The binder covered a largely helical surface of Prp, the ribosomal processing cysteine protease from Eubacteriales. Alanine, isoleucine, methionine and leucine side chains made much of this surface hydrophobic, with polar and acidic residues alongside them.

Target sequence: MRNSRRTVPEIRGIRAVIEKRGETYLGFQTNGHAYFAPSGQDIVCAAVSMISIQTVNAIEALTTSAVTAEVKDGCLTCRLQTDSPEAQLLFKSYELGLNMILQEYGAQYIQIEYREV

The starting design was a three-helix minibinder of 65 residues: MREERFMELLVDHLVSVFRAVGHEKAIAAVKRQKEKLVPTTNPDEARVIKKVFDRIIRRLEESAS

The predicted pose of the binder on its target:
């Protein structure tokens, strides 16, 4: 089993795992809390939720791709079932959005990890 | 100030994503996402999310003219 990342404790910030095979996006997992601000004022948490859920909904509504999505205990898991160029663009936009948050607020609030699947 | 600047960056990003899939589809998709997401999200997060959706919708509707 190939594991290209260190185990990271989930006690700080949001953890987003982007699942890929080579350059092909296959899904993601987003969990944790940023603890940037009190609940209801945490723009970091809200931004991650919006980017993540919008990506799932956009793939389902606007492309020919099928995805499965599950939200459980604050963890959103999305997996691609059938691919399309449009779905790949939307996953890339998801990655870009998370990097925007990371650049603005820093690794203490969000960490982006990659998993080869 | 920092939060407001980031709010505008987030809105810019999401607007660009929605524009990539076609203007008419984008407005309908955003409104549907708002209707689905706001009631099912933690109420404290929902207030921020609703604010962002409203800005996205306003931005997209303005560019239609």

Its first helix lay across the target's Ile43, Ala47, Ile51 and Met100, its second touched the target's Ile53, Asn57 and Leu62, and its third met the target's Ala46 and Met50. Every structure and every change in binding described here was predicted by computation, and none was measured.

## Design 1: Arg2→Asn

The binder's Arg2, at the start of helix 1, formed a salt bridge with the target's Glu104, hydrogen-bonded to its backbone and rested against Tyr105. With Arg2→Asn, predicted affinity was essentially unchanged, and the starting design remained the running best. Asn2 made no lasting contact, although the binder's Glu3 and Glu45 now reached the target's Ile43 and Ala46, respectively. Either the arginine contributed little or these contacts compensated.

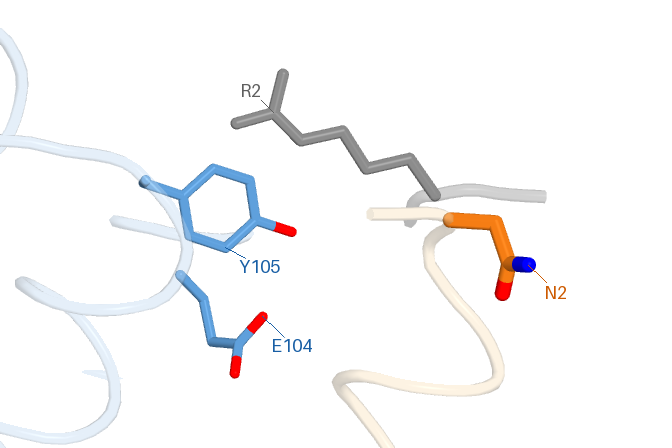
Arg2→Asn is shown with the old side chain in gray, the new one in orange and the target's Glu104 and Tyr105 in blue. Only one of the repeated predictions is pictured each time, with dashes for its possible hydrogen bonds; the text counts only contacts that most of the models share.

## Design 2: Ala20→Leu and Val21→Met

Farther along helix 1, Ala20 had no regular partner, while Val21 touched the target's Leu62. Ala20→Leu and Val21→Met together gave much higher predicted affinity, and this became the running best. Both new side chains lay against Leu62, and the binder's Val17 picked up the target's Gln54, among other shifts. Fuller burial of Leu62 probably helped, though neither mutation was tested alone.

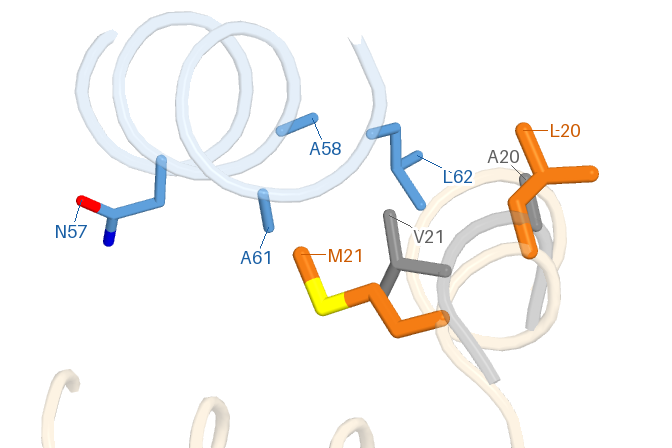
Ala20→Leu and Val21→Met appear beside the target's Asn57, Ala58, Ala61 and Leu62, with the old binder superimposed on the new pose.

## Design 3: Leu20→Ile and Phe53→Asn

Leu20→Ile altered a partner of the target's Leu62, and Phe53→Asn replaced a helix 3 ring that sat against the target's Met50. Predicted affinity was far lower, so neither was kept. Ile20 lost hold of Leu62, and Asn53 only grazed Met50. Two hydrophobic contacts had weakened at once, and either could account for the decline.

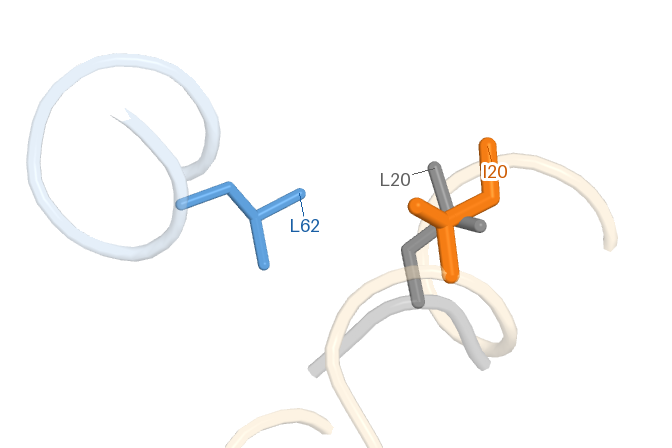
Leu20→Ile is shown next to the target's Leu62.

## Design 4: Positions 3, 14, 45 and 53

This design combined Glu3→Asp and Leu14→Glu in helix 1 with Glu45→Gln and Phe53→Leu in helix 3. On the target, Glu3 had brushed Gly40, Ile43 and Tyr105; Leu14 had met Met50, Ile51 and Gln54; Glu45 had touched Cys45 and Ala46; and Phe53 had leaned on Met50.

The result was lower predicted affinity than design 2. Asp3 gained a hydrogen bond to Tyr105 and Leu53 retained Met50, but Glu14 lost Met50 and Gln45 lost Ala46. A carboxylate beside hydrophobic Ile51 made Glu14 a plausible, unproven cause.

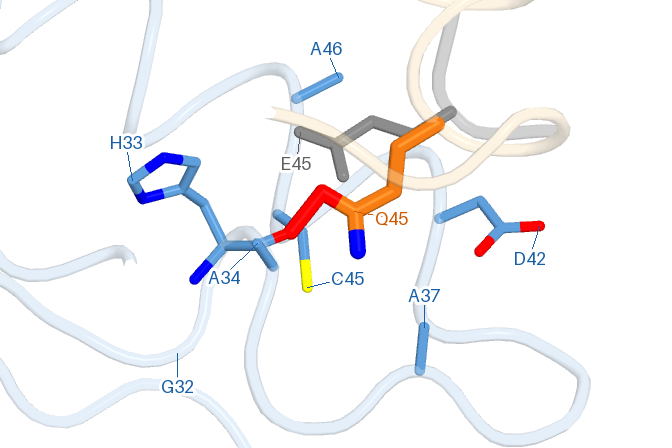
Glu45→Gln is shown among target residues including His33, Asp42, Cys45 and Ala46.

## Design 5: Positions 13, 44, 48 and 50

His13→Phe in helix 1 came with Asp44→Asn, Val48→Ile and Lys50→Arg in helix 3. His13 had lain over the target's Ile51, Gly97 and Met100, and Asp44 near the target's similarly charged Asp42. Val48 had contacted the target's Asp42, Ile43 and Ala46, while Lys50 had no stable partner.

Predicted affinity was higher, and all four entered the running best. Phe13 added the target's Leu96, Asn44 hydrogen-bonded to Asp42, Ile48 kept valine's partners, and Arg50 stayed unengaged. Better hydrophobic coverage and relief of repulsion at position 44 were both reasonable explanations, but could not be separated.

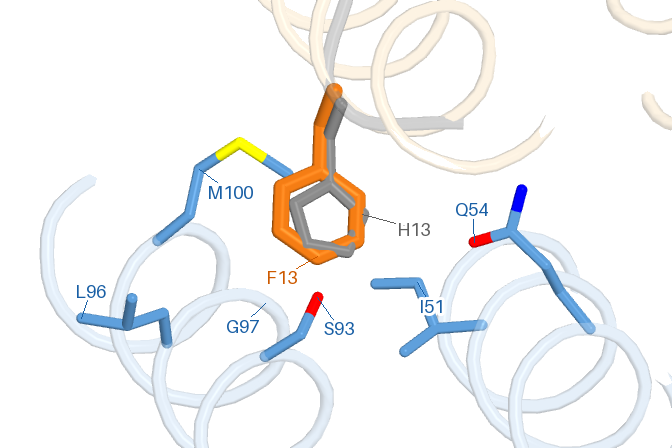
His13→Phe is shown with the target's Ile51, Gln54, Ser93, Leu96, Gly97 and Met100.

## Design 6: Phe6→Arg and Asn42→Asp

In helix 1, Phe6 nestled among the target's Ile43, Ala47, Met100, Ile101, Glu104 and Tyr105. The binder's loop residue Asn42 just reached the target's Asp42. Phe6→Arg with Asn42→Asp made predicted affinity much lower, and both were dropped. The binder could no longer be placed reliably, so its new contacts were unknown. Burying a charge in a mostly hydrophobic pocket was probably costly, and an acid near the target's Asp42 may have added repulsion.

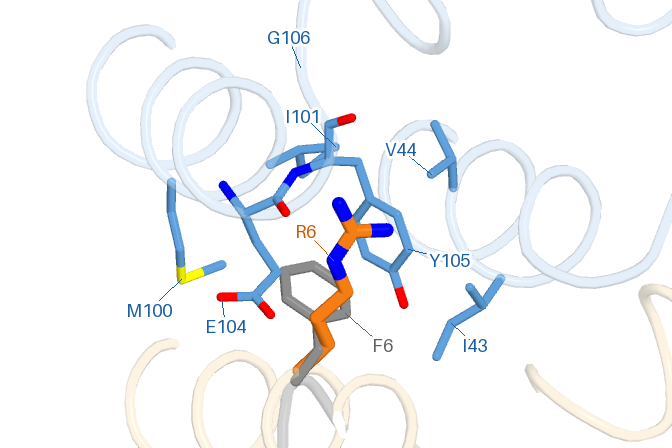
Phe6→Arg is shown near the target's Ile43, Met100, Ile101, Glu104 and Tyr105, with the variant superimposed on the earlier pose.

## Design 7: Arg2→Gln

Arg2→Gln changed the residue that, in design 5, hydrogen-bonded to the backbone of the target's Glu104 and touched Tyr105. Predicted affinity stayed about level, and arginine was retained. Glutamine reproduced both interactions, suggesting that this position did not need a positive charge.

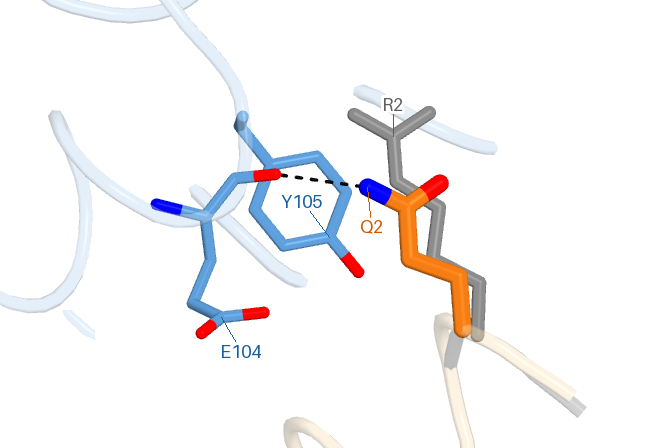
Arg2→Gln appears beside the target's Glu104 and Tyr105.

## Design 8: Ile49→Val

Ile49→Val removed one carbon from a helix 3 side chain facing the target's Ala46 and Met50. There was no appreciable change in predicted affinity, and design 5 remained the running best. Valine reached both partners, so the extra carbon appeared dispensable.

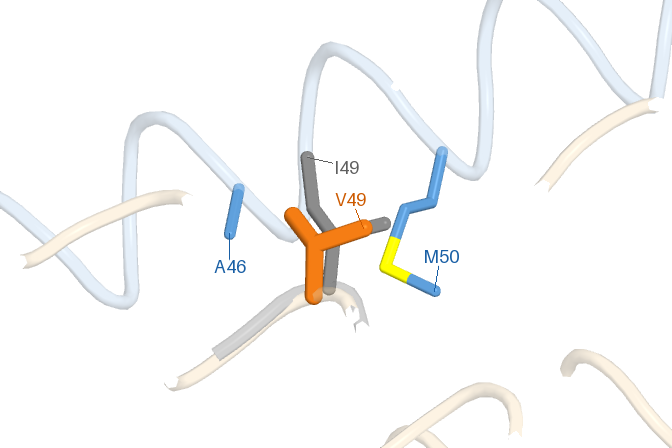
Ile49→Val is shown against the target's Ala46 and Met50.

## Design 9: Ile48→Thr

The binder's neighbouring Ile48 rested on the target's Asp42, Ile43 and Ala46. Ile48→Thr alone gave far lower predicted affinity and was discarded. Threonine held only Ile43. Being shorter and carrying a hydroxyl, it probably buried less nonpolar surface and was harder to strip of water.

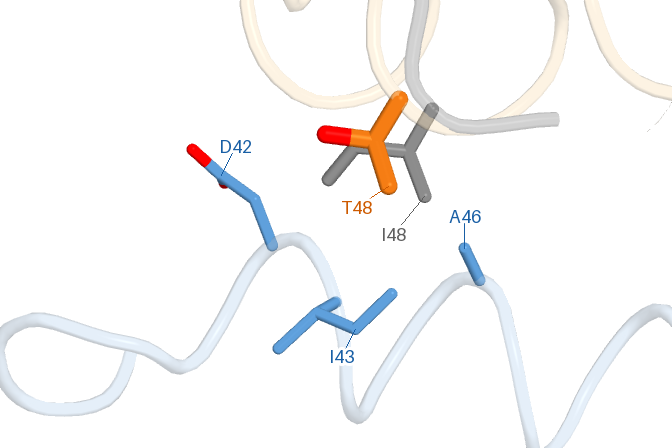
Ile48→Thr is shown with the target's Asp42, Ile43 and Ala46.

## Design 10: Phe53→Tyr

Phe53→Tyr added a hydroxyl to the ring lying against the target's Met50. Predicted affinity came out higher, making this the running best. Tyr53 still contacted Met50, with no hydrogen bond of its own to the target. Elsewhere, the binder's Gln33 gained a hydrogen bond to the target's Gln54 as the backbone of the binder's Leu14 lost one, and Met21 left the target's Ala58. A small repositioning may have helped, but the contacts did not clearly explain the gain.

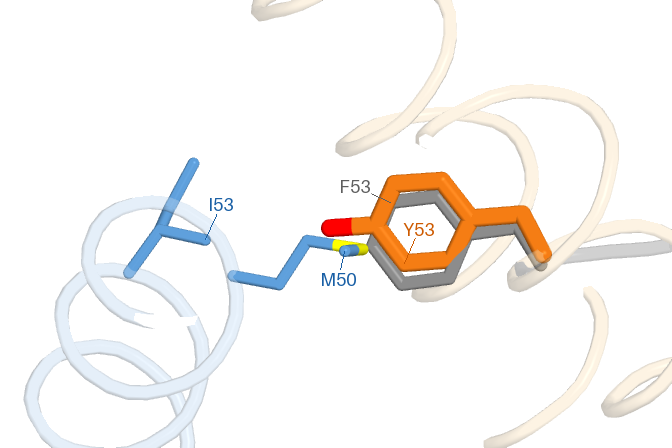
Phe53→Tyr appears next to the target's Met50 and Ile53.

## Design 11: Leu14→Met

Leu14→Met put a more flexible hydrophobic chain where leucine touched the target's Met50 and Ile51. Predicted affinity was comparable to that of design 10, which stayed the running best. Met14 kept Met50 and exchanged Ile51 for the target's Gln54, making a backbone hydrogen bond there while the binder's Gln33 lost its bond. These trades apparently balanced out.

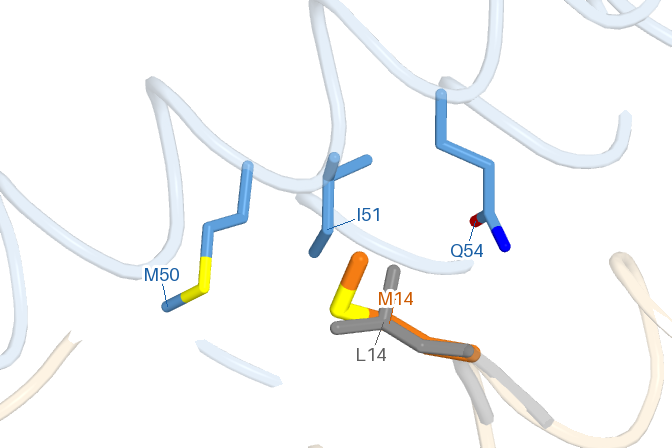
Leu14→Met is shown with the target's Met50, Ile51 and Gln54.

## Design 12: Arg2→Gln and Ser16→Val

Arg2→Gln again replaced a partner of the target's Glu104 and Tyr105, now alongside Ser16→Val at a helix 1 position with no persistent contact. The pair left predicted affinity much the same and was not carried forward. Gln2 gave up the salt bridge but hydrogen-bonded to both the side chain and backbone of Glu104, while Val16 found no partner. Neither position seemed to matter much.

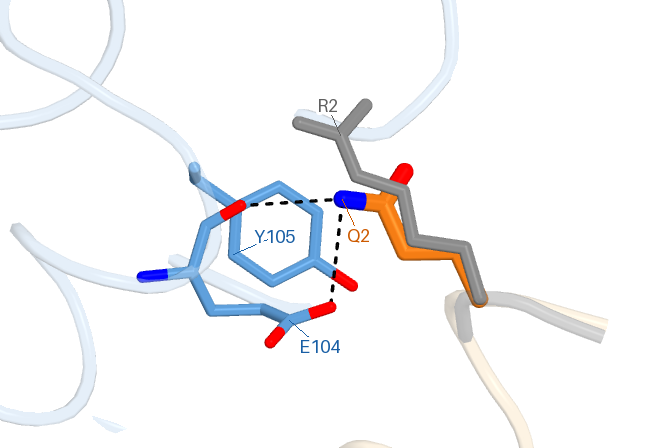
Arg2→Gln is shown alongside the target's Glu104 and Tyr105.

## Design 13: Glu3→Ala and Leu14→Lys

Glu3 had skimmed the target's Ser39, Gly40, Ile43 and Tyr105, whereas Leu14 sat against its Met50 and Ile51. After Glu3→Ala and Leu14→Lys, predicted affinity was far lower, and the design was set aside. No dependable binding arrangement emerged. Lysine facing hydrophobic residues was the likelier cause, consistent with methionine being tolerated here and glutamate accompanying a decline, although neither charged residue was tested alone.

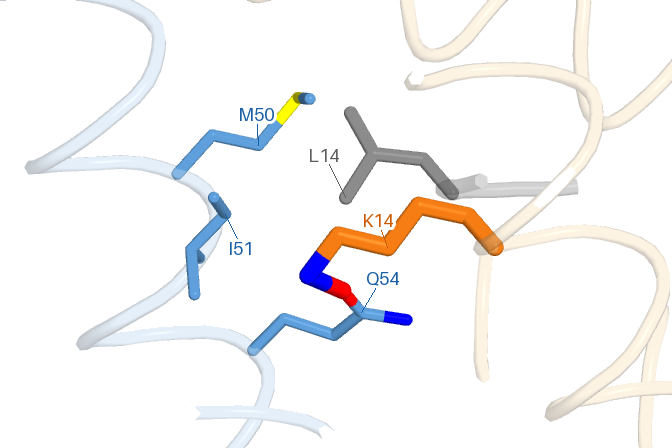
Leu14→Lys is shown near the target's Met50, Ile51 and Gln54.

## Design 14: Positions 3, 9, 10 and 20

Glu3→Asp, Leu9→Phe, Leu10→Met and Leu20→Val all fell in helix 1. On the target, Glu3 had made glancing contacts around Ile43 and Tyr105, Leu9 had grazed Met100, Leu10 had covered Ala47 and Ile51, and Leu20 had met Leu62.

Much lower predicted affinity followed, and none was kept. Yet every new residue made contact: Asp3 with Ile43 and Tyr105, Phe9 with Met100, and Met10 and Val20 with their predecessors' partners. The losses lay elsewhere, as the binder's Phe6 and Phe13 left the target's Met100 and Leu96, respectively, and Arg2 lost its bond to the target's Glu104 backbone. The altered shapes may have disturbed how the helix sat.

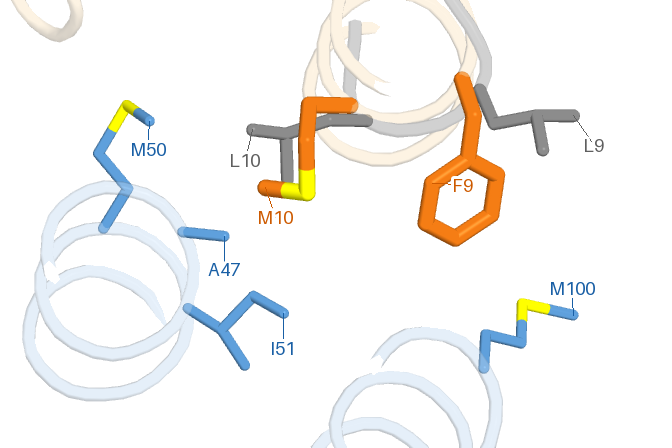
Leu10→Met and Leu9→Phe appear with the target's Ala47, Met50, Ile51 and Met100.

## Design 15: Glu45→Asp

Glu45→Asp shortened a helix 3 acid that lay along the target's Cys45 and Ala46, close to its Asp42. Predicted affinity was lower, so glutamate stayed. Asp45 lost Cys45 and Ala46 and pressed against Asp42 instead. It probably sacrificed useful packing while keeping the charge repulsion.

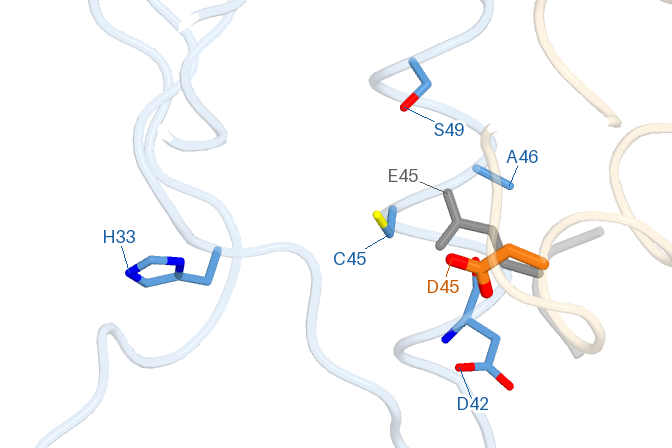
Glu45→Asp is shown among the target's His33, Asp42, Cys45, Ala46 and Ser49.

## Design 16: Phe6→Ile

Phe6→Ile replaced the ring enclosed by the target's Ile43, Ala47, Met100, Ile101, Glu104 and Tyr105. This design had lower predicted affinity and was not retained. Isoleucine missed Ala47 and Met100 while keeping the other partners, and new contacts from the binder's Arg2 and Leu9 did not make up the difference. The pocket seemed to favor the size and shape of a ring as well as hydrophobicity.

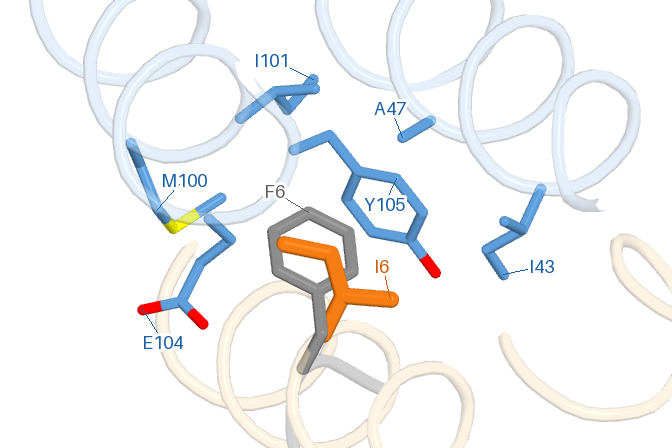
Phe6→Ile is shown with the target's Ile43, Ala47, Met100, Ile101, Glu104 and Tyr105.

## Design 17: Ile48→Leu and Ile49→Val

Ile48→Leu changed a partner of the target's Asp42, Ile43 and Ala46, and Ile49→Val a partner of its Ala46 and Met50. Predicted affinity hardly moved, leaving the running best in place. Leu48 kept Asp42 and Ile43 but lost Ala46, while Val49 held both its contacts. Threonine's penalty at position 48 therefore probably reflected its polarity or size more than the loss of Ala46 itself.

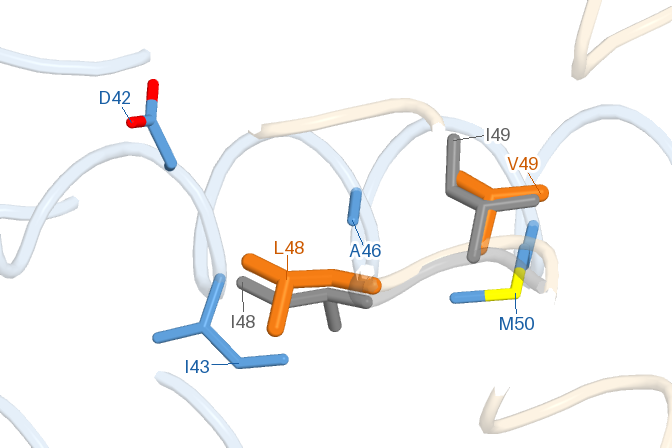
Ile48→Leu and Ile49→Val appear beside the target's Asp42, Ile43, Ala46 and Met50.

## The final design

Design 10 was the best overall, with a confidently modelled interface and far higher predicted affinity than the start. It carried His13→Phe, Ala20→Leu, Val21→Met, Asp44→Asn, Val48→Ile, Lys50→Arg and Phe53→Tyr.

Final sequence: MREERFMELLVDFLVSVFRLMGHEKAIAAVKRQKEKLVPTTNPNEARIIRKVYDRIIRRLEESAS

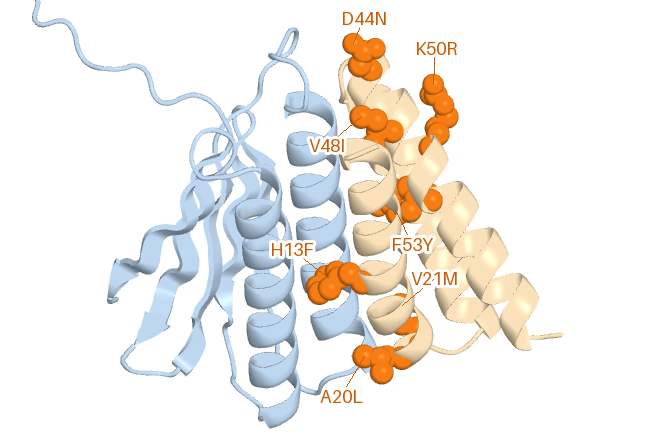
The whole final complex is shown with the target in pale blue, the binder in pale orange and the side chains that differ from the start as orange spheres.

## What this target wants from a binder

The predictions favored a long hydrophobic face on helix 1. Phenylalanine suited position 6, in the pocket between the target's Ile43 and Met100. Leu10, Phe13 and leucine or methionine at 14 surrounded the target's Ile51, while Leu20 and Met21 covered its Leu62. The evidence for positions 10, 13, 20 and 21 came only from combined mutations.

On helix 3, they favored isoleucine or leucine at 48, isoleucine or valine at 49, and tyrosine at 53, spanning the target from Asp42 to Met50. Glutamate was preferred to aspartate at 45, and neutral asparagine at 44 belonged to a favorable combination. Binder position 2 was forgiving despite its salt bridge, and position 16 accepted valine.

The clearest things to avoid, each giving lower predicted affinity alone, were threonine at 48, isoleucine at 6 and aspartate at 45. Combined mutations also argued, less directly, against charges at 6 or 14, β-branched residues at 20 and a small polar residue at 53.